# Refining a minibinder against a nucleotidyltransferase domain protein

The target is a polymerase beta nucleotidyltransferase domain-containing protein from Sulfoacidibacillus ferrooxidans: MEKMDQEDQEDQEDQEDQEDQEDQEDQEDQEDQEDQRNRILEHVRQFVLTTLKEYPCKIYLFGSFARGEDQGSSDIDIAIEGPAAVPTQLLLEIQQQLEESTIPYRVDVVDVYHASETLQTEIYKEGIEWTV

The starting binder is a helical design of 92 residues: QLRRFLRRKRFRRSRRYKRFRRRFVRAFRRALRDLLEEVGGDVDLFYGALQDVYFEFKRRLRGLGLSRVQQRVMRRMMRRIRLRSVRRLLNQ

Predicted starting complex, target first:
């Protein structure tokens, strides 16, 4: 018997979820796209700063939005750099709240402390600090 | 005749995309499983390092000539796998 292992079960689940959640919406309004982009980024910035207000850290926007290469389907990539590793439960809370919000982009949050040198280099090279 | 040609062309591209998507997502899932074994159940190490794996796969995805919708679907699938992996570790 070809084993139906956990990997195969997860593949079936992913396929079913994909079909149910296929995105129909594209950007139809070209007017004020830059203003809308900036409002969305500011909304994310305020949310993250508020959530982390009692945690001493630096926050960076990085990835395609920081490089000016973002598109309507791009993720917003945020990095948090604290004096130590950010508690995992706090990272999960931030990411879950952002995914459940009305923000039309997906937001990924990274802890710089645990990031590889390659990812850290990307963050430091192109990141735009939001805590300034 | 044209309709038949267009239907066959669309079907073949969709099948190729779904096959590629399945293989790509399986590679990601295997990478996370290997990472979980490597870190021995340390949730903080796993969560931190899985972001490196996730971002590496996102970078690979950009270079493949996929449409915006295709890339968005695949990123969503990877995010769900990431979430499930963390939840399994937290629930051991």

The site combines an acidic helix near the target's N-terminus, a cluster of carboxylates (Asp75, Asp77 and Asp108), and hydrophobic surfaces around Phe62 and Leu92. The binder meets them with helices 2, 3 and 4. Every structure and outcome here reflects how a computational model sees the interface, and none was measured in a lab.

Each step edits the parent, meaning the best binder so far. Edits carry forward only when the variant becomes the new parent.

## Helix 3 and the aspartate cluster

Step 1 makes L6I and K58R. In the binder, Leu6 sits in helix 1 without a stable target contact, while Lys58 in helix 3 forms salt bridges with target Asp75, Asp77 and Asp108. The pair is predicted to boost binding and enters the parent.

Arg58 bridges the same aspartates, and Ile6 stays out of contact. The pose shifts, bringing binder Gln51 against target Val110 and Asp111. Arginine's broad guanidinium group may suit clustered carboxylates better than lysine's amine, though the edits are not tested separately.

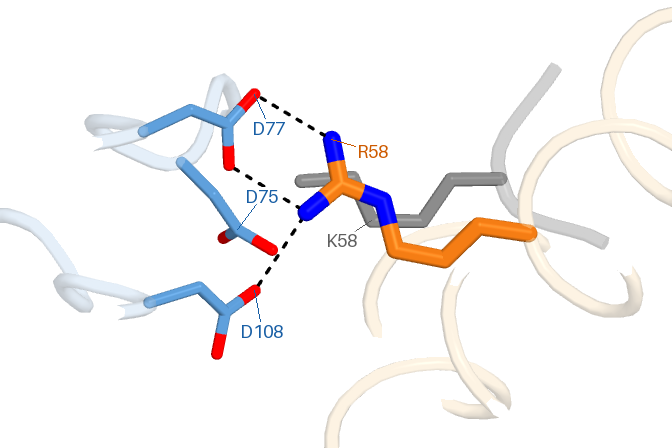
K58R beside target Asp75, Asp77 and Asp108, with the old side chain gray, the new one orange and target residues blue. The close-ups each come from a single predicted structure, whose polar contacts are dashed; only those that persist from model to model count as bonds in the text.

Step 2 combines R58F with L83M. Binder Arg58 holds the aspartate cluster, and Leu83 in helix 4 rests against target Gln95. The result is a large predicted loss. The variant cannot be placed reliably on the target, plausibly because phenylalanine leaves the carboxylates without a charged partner, although L83M could contribute.

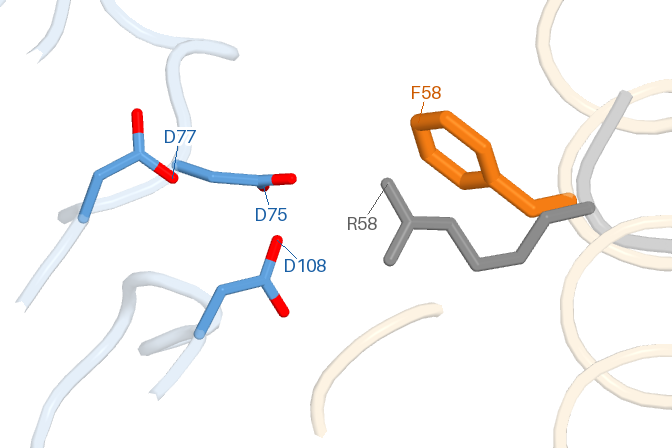
R58F with target Asp75, Asp77 and Asp108.

Step 3 edits the same salt-bridging arginine alone, as R58E. This is predicted to diminish binding sharply. Again no dependable pose emerges, and here position 58 is solely responsible. Glutamate probably replaces attraction to the target's aspartates with repulsion.

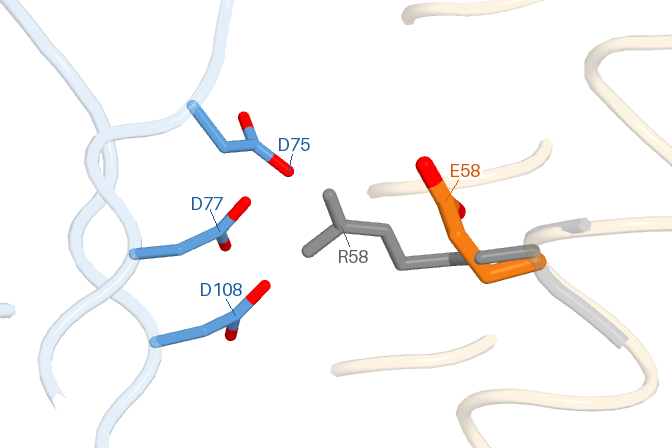
R58E, overlaid on the parent's pose, with target Asp75, Asp77 and Asp108.

## The tyrosines of helix 3

Step 4 makes Q1S and Y47W. The binder's terminal Gln1 has no persistent contact, while Tyr47 lies against target Thr88, Leu91 and Leu92. The edits bring a predicted gain, and both are kept.

Trp47 covers the same residues, and binder Val43 now meets target Thr88, although binder Arg58 and Arg82 lose their respective bridges to target Asp75 and Asp108. The larger indole ring may fit this leucine-rich surface better, with the caveat that Q1S accompanies it.

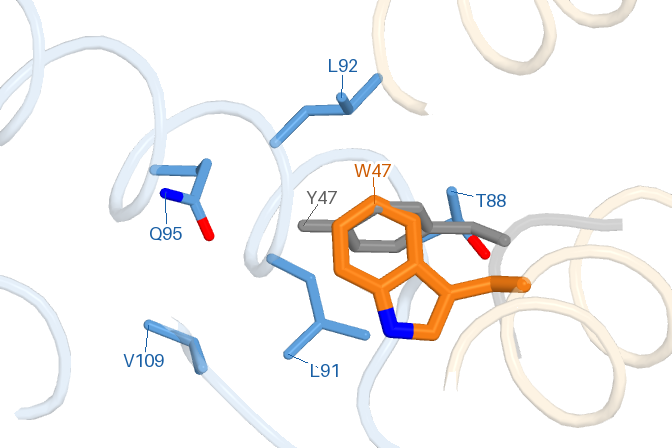
Y47W with target Thr88, Leu91, Leu92, Gln95 and Val109.

Step 5 pairs Y54F with L90S. Binder Tyr54 rests on target Asp108 and hydrogen-bonds to it, while Leu90 in helix 4 only grazes target Thr88, Gln89 and Leu92. The combination is predicted to be strongly deleterious, and the complex has no trustworthy arrangement. Removing the hydroxyl that bonds to the aspartate is a likely cause, but serine could also weaken the end of helix 4.

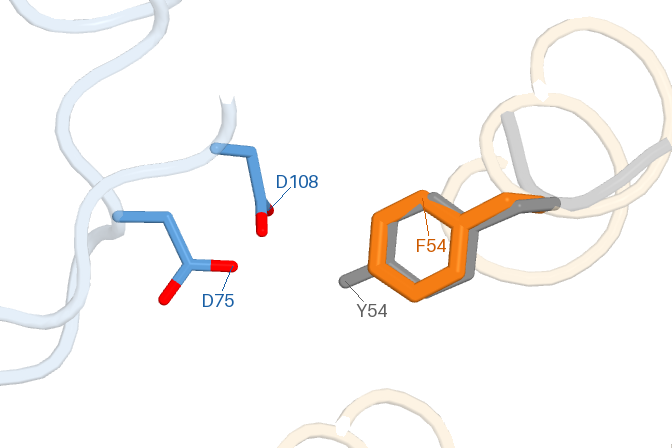
Y54F with target Asp75 and Asp108.

## Helix 4 and its acidic neighbors

Step 6 makes V69E and R72L. Binder Val69 brushes target Glu22, Asp23 and Asp26. Its neighbor Arg72 forms salt bridges with target Glu22 and Asp26 and touches Ser73. Binding is predicted to diminish. In a shifted pose, Leu72 keeps only the serine contact, and Glu69 sits near the like charge of target Glu22. Both edits probably make the binder a poorer match for this acidic stretch.

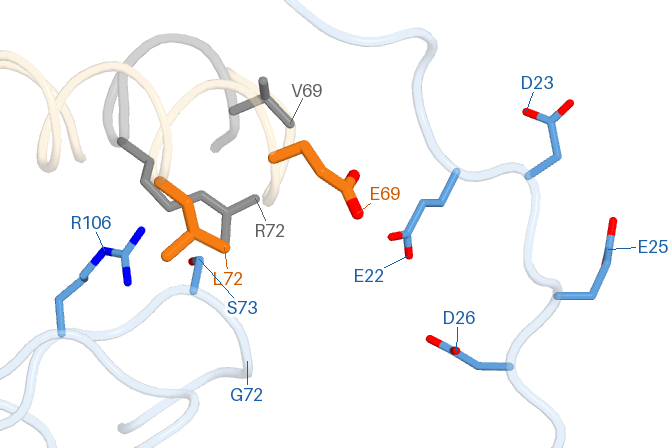
R72L and V69E with target Glu22, Asp23, Asp26 and Ser73.

Step 7 tries R29H and R79N. Binder Arg29 in helix 2 pairs with target Glu7 and Asp11. Arg79 in helix 4 bridges target Asp75, Glu99 and Asp108 while lying against Arg106. The outcome is a predicted loss. The pose moves, His29 holds no contact, and Asn79 hydrogen-bonds to target Glu99 and still touches Arg106. The missing salt bridges may explain the loss, but it cannot be assigned to either position.

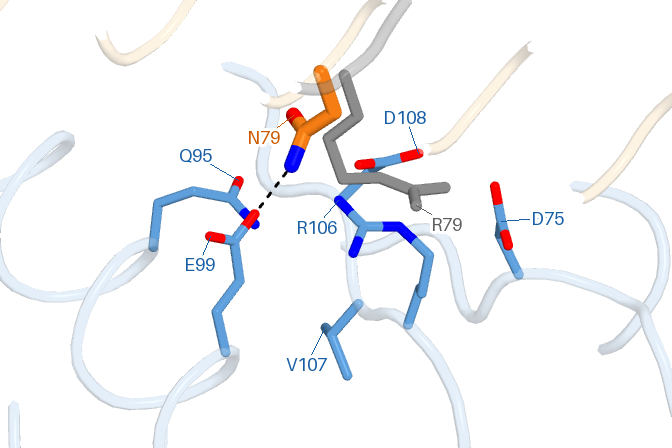
R79N with target Asp75, Glu99, Arg106 and Asp108.

Step 8 makes V69T and R79K, changing the binder's lightly engaged valine and the same bridging arginine. A large loss of binding is predicted. Thr69 remains peripheral, while Lys79 bridges target Asp75 and Asp108 but misses Glu99. Farther away, binder Asp44 and Asp52 lose hydrogen bonds to target Thr88 and Ser116, respectively. Lysine's shorter reach may matter, though the local changes hardly explain so large an effect.

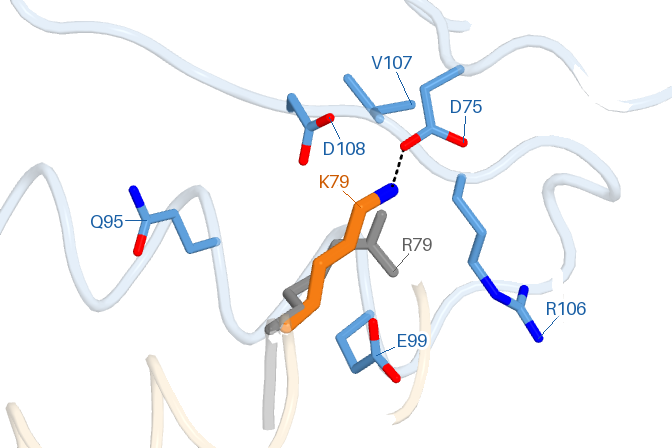
R79K with target Asp75, Glu99, Arg106 and Asp108.

## Along the face of helix 3

Step 9 combines F55L and R80K. Binder Phe55 nestles among target Phe62, Asp77, Val110 and Leu119, and Arg80 in helix 4 pairs with target Asp14. These edits are predicted to diminish binding greatly, and they leave no reliable pose to inspect. Leucine may be too small to fill this mostly hydrophobic patch, though R80K may share the cost.

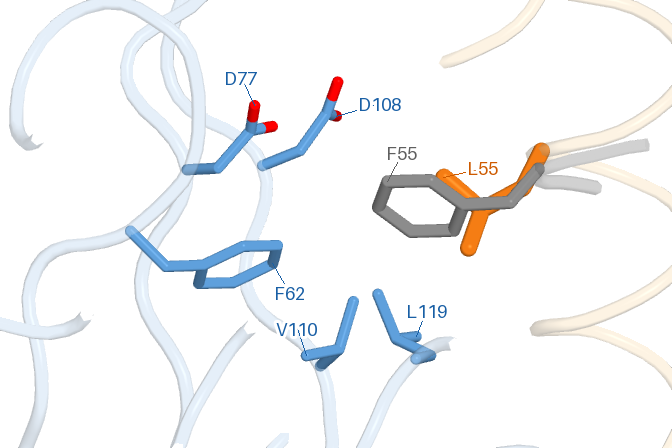
F55L with target Phe62, Asp77, Asp108, Val110 and Leu119.

Step 10 makes D44Y and R84K. Binder Asp44 hydrogen-bonds to target Thr88, while Arg84 in helix 4 has only a glancing contact with target Glu10. The predicted loss is large, and the binder's placement becomes uncertain. A bulky ring may fit poorly where a short carboxylate accepts a hydrogen bond, but the step does not isolate that edit.

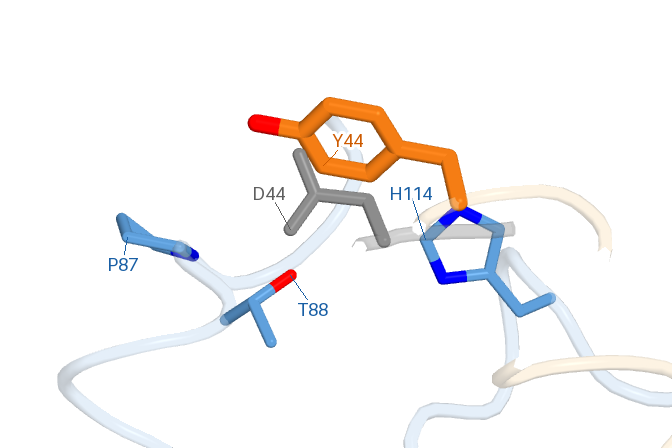
D44Y with target Pro87, Thr88 and His114.

Step 11 makes a single edit, D52N. Binder Asp52 lies against the target loop at Ala115 and Ser116, hydrogen-bonding to the serine's backbone. The edit is predicted to boost binding greatly, and the variant becomes the parent.

Asn52 keeps those contacts and adds a hydrogen bond to the backbone of target His114. Binder Phe55 and Leu90 also gain packing against target Asp108 and Gln89, respectively. Asparagine is about the size of aspartate but can donate hydrogen bonds, which probably lets it satisfy a backbone carbonyl. Shedding a negative charge may also help against such an acidic target.

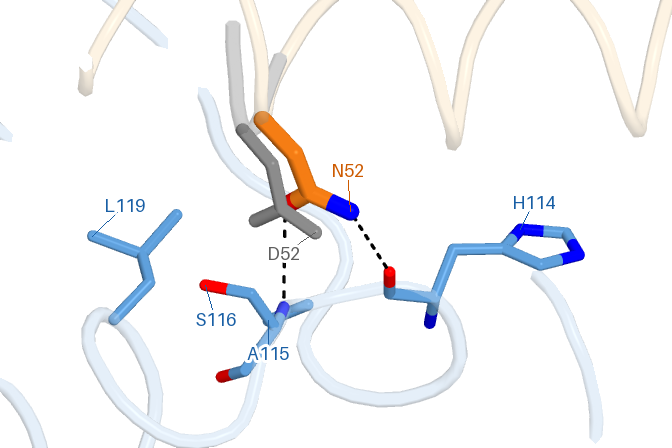
D52N with target His114, Ala115, Ser116 and Leu119.

Step 12 tries Y17N and Y54H. Binder Tyr17 in helix 2 leans on target Glu19, and binder Tyr54 both packs against and hydrogen-bonds to target Asp108. The pair is predicted to be deleterious. His54 retains the hydrogen bond without the packing, and Asn17 loses contact. A hydrogen bond alone may therefore be insufficient at position 54, although removing Tyr17 is another possible cause.

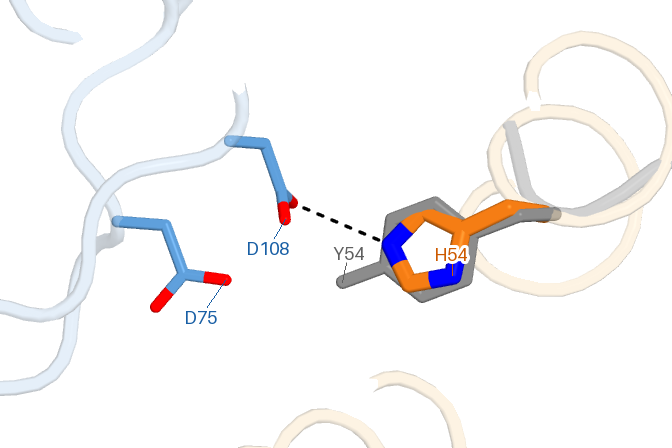
Y54H with target Asp75 and Asp108.

## The target loop around Ser73

Step 13 makes R12H and R68A. Binder Arg12 in helix 1 has no lasting target contact, while Arg68 in helix 4 rests on target Gln71. The edits are predicted to be neutral, so the parent stays. The pose shifts, with His12 still out of contact and Ala68 just skimming target Ser73. Neither arginine appears essential.

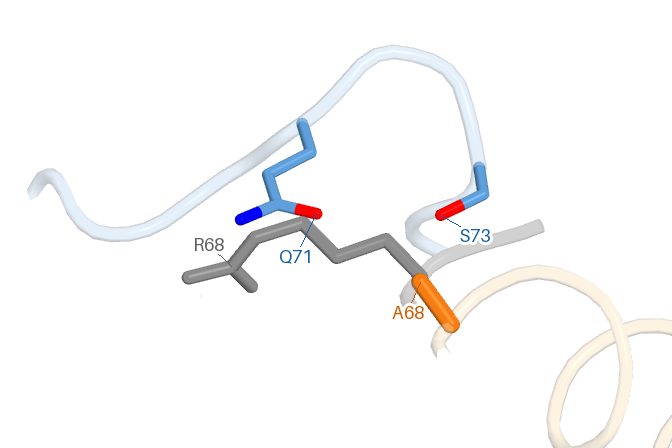
R68A with target Gln71 and Ser73.

Step 14 pairs F5P with R79K. Binder Phe5 in helix 1 makes no consistent contact, while binder Arg79 still bridges target Asp75, Glu99 and Asp108. This gives a predicted loss. Lys79 touches target Asp108 but keeps a salt bridge only with Asp75. Lysine again seems less able to span these acids, though proline could also disturb helix 1 without touching the target.

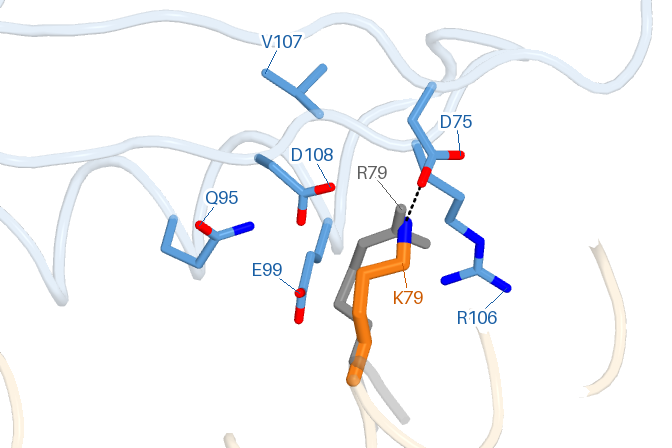
R79K among target Asp75, Gln95, Glu99, Arg106 and Asp108.

Step 15 makes R22Y and R75N. Binder Arg22 in helix 2 scarcely reaches target Gln12. Arg75 in helix 4 hydrogen-bonds to the backbone of target Ser73 and forms a salt bridge with Asp75. The edits are predicted to be strongly deleterious. Tyr22 settles against target Gln12, but Asn75 holds no contact, and binder Arg79 loses its bridge to target Asp108. Asparagine is probably too short to secure the loop, though a cost from R22Y cannot be excluded.

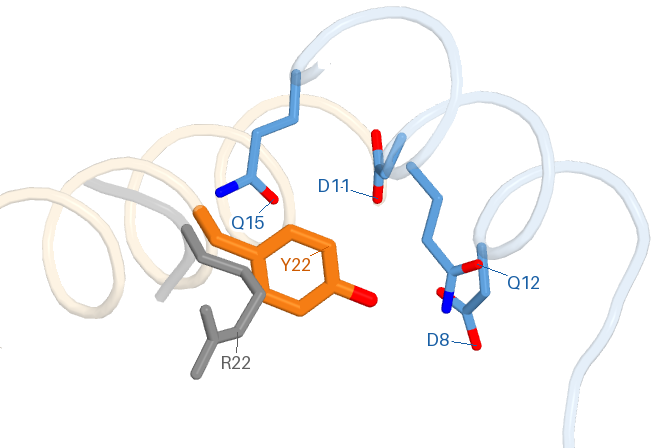
R22Y with target Asp8, Asp11, Gln12 and Gln15, the parent overlaid on the new pose.

Step 16 combines R68D and R79Q. Binder Arg68 touches target Gln71, and binder Arg79 spans target Asp75, Glu99 and Asp108. Predicted binding is about unchanged, and the parent is retained.

Asp68 keeps the glutamine contact and adds a backbone hydrogen bond with target Ser73, while Gln79 hydrogen-bonds to target Asp108. These bonds may offset the lost salt bridges. A positive charge at position 79 thus seems dispensable in this pairing, which cautions against blaming the earlier losses on that position alone.

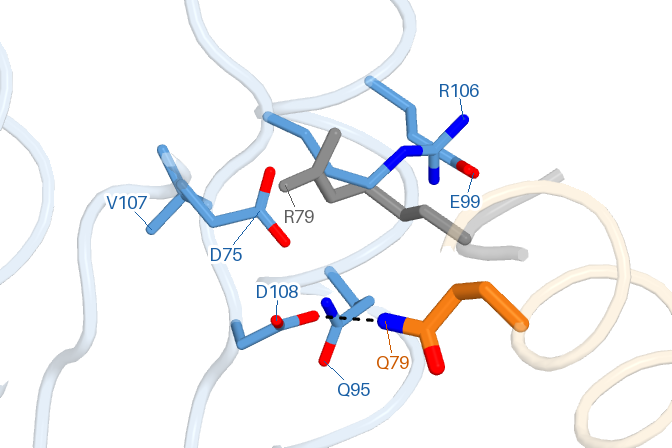
R79Q with target Asp75, Glu99, Arg106 and Asp108.

## Around target Thr88 and Arg106

Step 17 makes K9I and D44S. Binder Lys9 in helix 1 has no regular target partner, while binder Asp44 hydrogen-bonds to both the backbone and side chain of target Thr88. A large predicted loss follows. Ile9 stays out of contact, and Ser44 only grazes target Ala85, Thr88 and His114. Serine probably cannot reproduce the carboxylate's bonding geometry. That reading also fits D44Y, although both edits come with a companion.

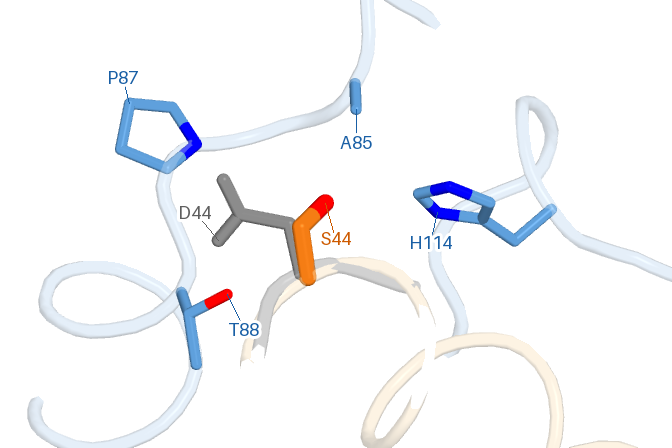
D44S with target Ala85, Pro87, Thr88 and His114.

Step 18 tries R76Y and M77Q in helix 4. Binder Arg76 sits near the like charge of target Arg106, and binder Met77 lies against target Gln15. The pair is predicted to be neutral and is not kept. Tyr76 packs against the target arginine, while Gln77 makes only faint contact with target Gln15. Relief from repulsion may be balanced by lost packing here and at binder Trp47 and Phe55.

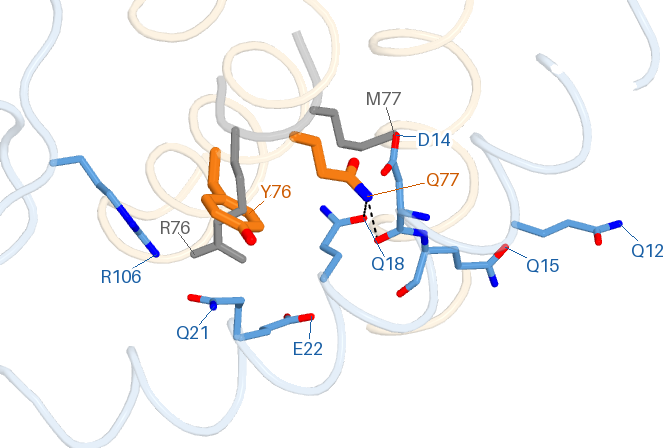
M77Q and R76Y with target Gln15, Gln18, Glu22 and Arg106.

## The whole interface

The best design comes from step 11. It carries Q1S, L6I, Y47W, D52N and K58R, with a confidently modelled interface and a large predicted gain over the start.

Its sequence is: SLRRFIRRKRFRRSRRYKRFRRRFVRAFRRALRDLLEEVGGDVDLFWGALQNVYFEFRRRLRGLGLSRVQQRVMRRMMRRIRLRSVRRLLNQ

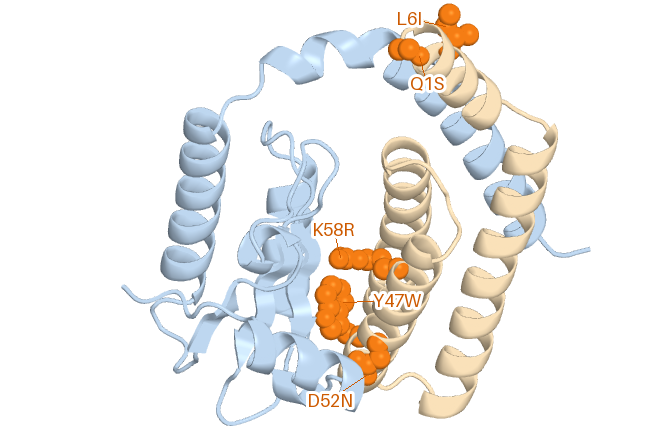
The final complex, with the target pale blue, the binder pale orange and side chains that differ from the start as orange spheres.

The predictions favor a binder anchored by helix 3. The clearest evidence, from single edits, supports an amide at position 52 to bond with the target's loop backbone, and arginine over glutamate at 58 to meet the aspartate cluster. Paired edits suggest a short carboxylate at 44 for target Thr88, a large aromatic at 47 for target Leu91 and Leu92, tyrosine at 54 for target Asp108, and phenylalanine at 55 for the patch around target Phe62.

On helix 4, they favor keeping arginine at 72 and 75, beside target Ser73. Arginine also suits binder position 79, where glutamine is tolerated alongside R68D but both lysine variants fare worse. Binder positions 12, 68, 76 and 77 appear more forgiving.

The changes to avoid, on these predictions, are acidic side chains facing the target's carboxylates, smaller or less capable replacements for the helix 3 aromatics, and polar residues too short to reach their partners. Positive charge appears most useful where the side chain's length and shape fit a particular group of target acids.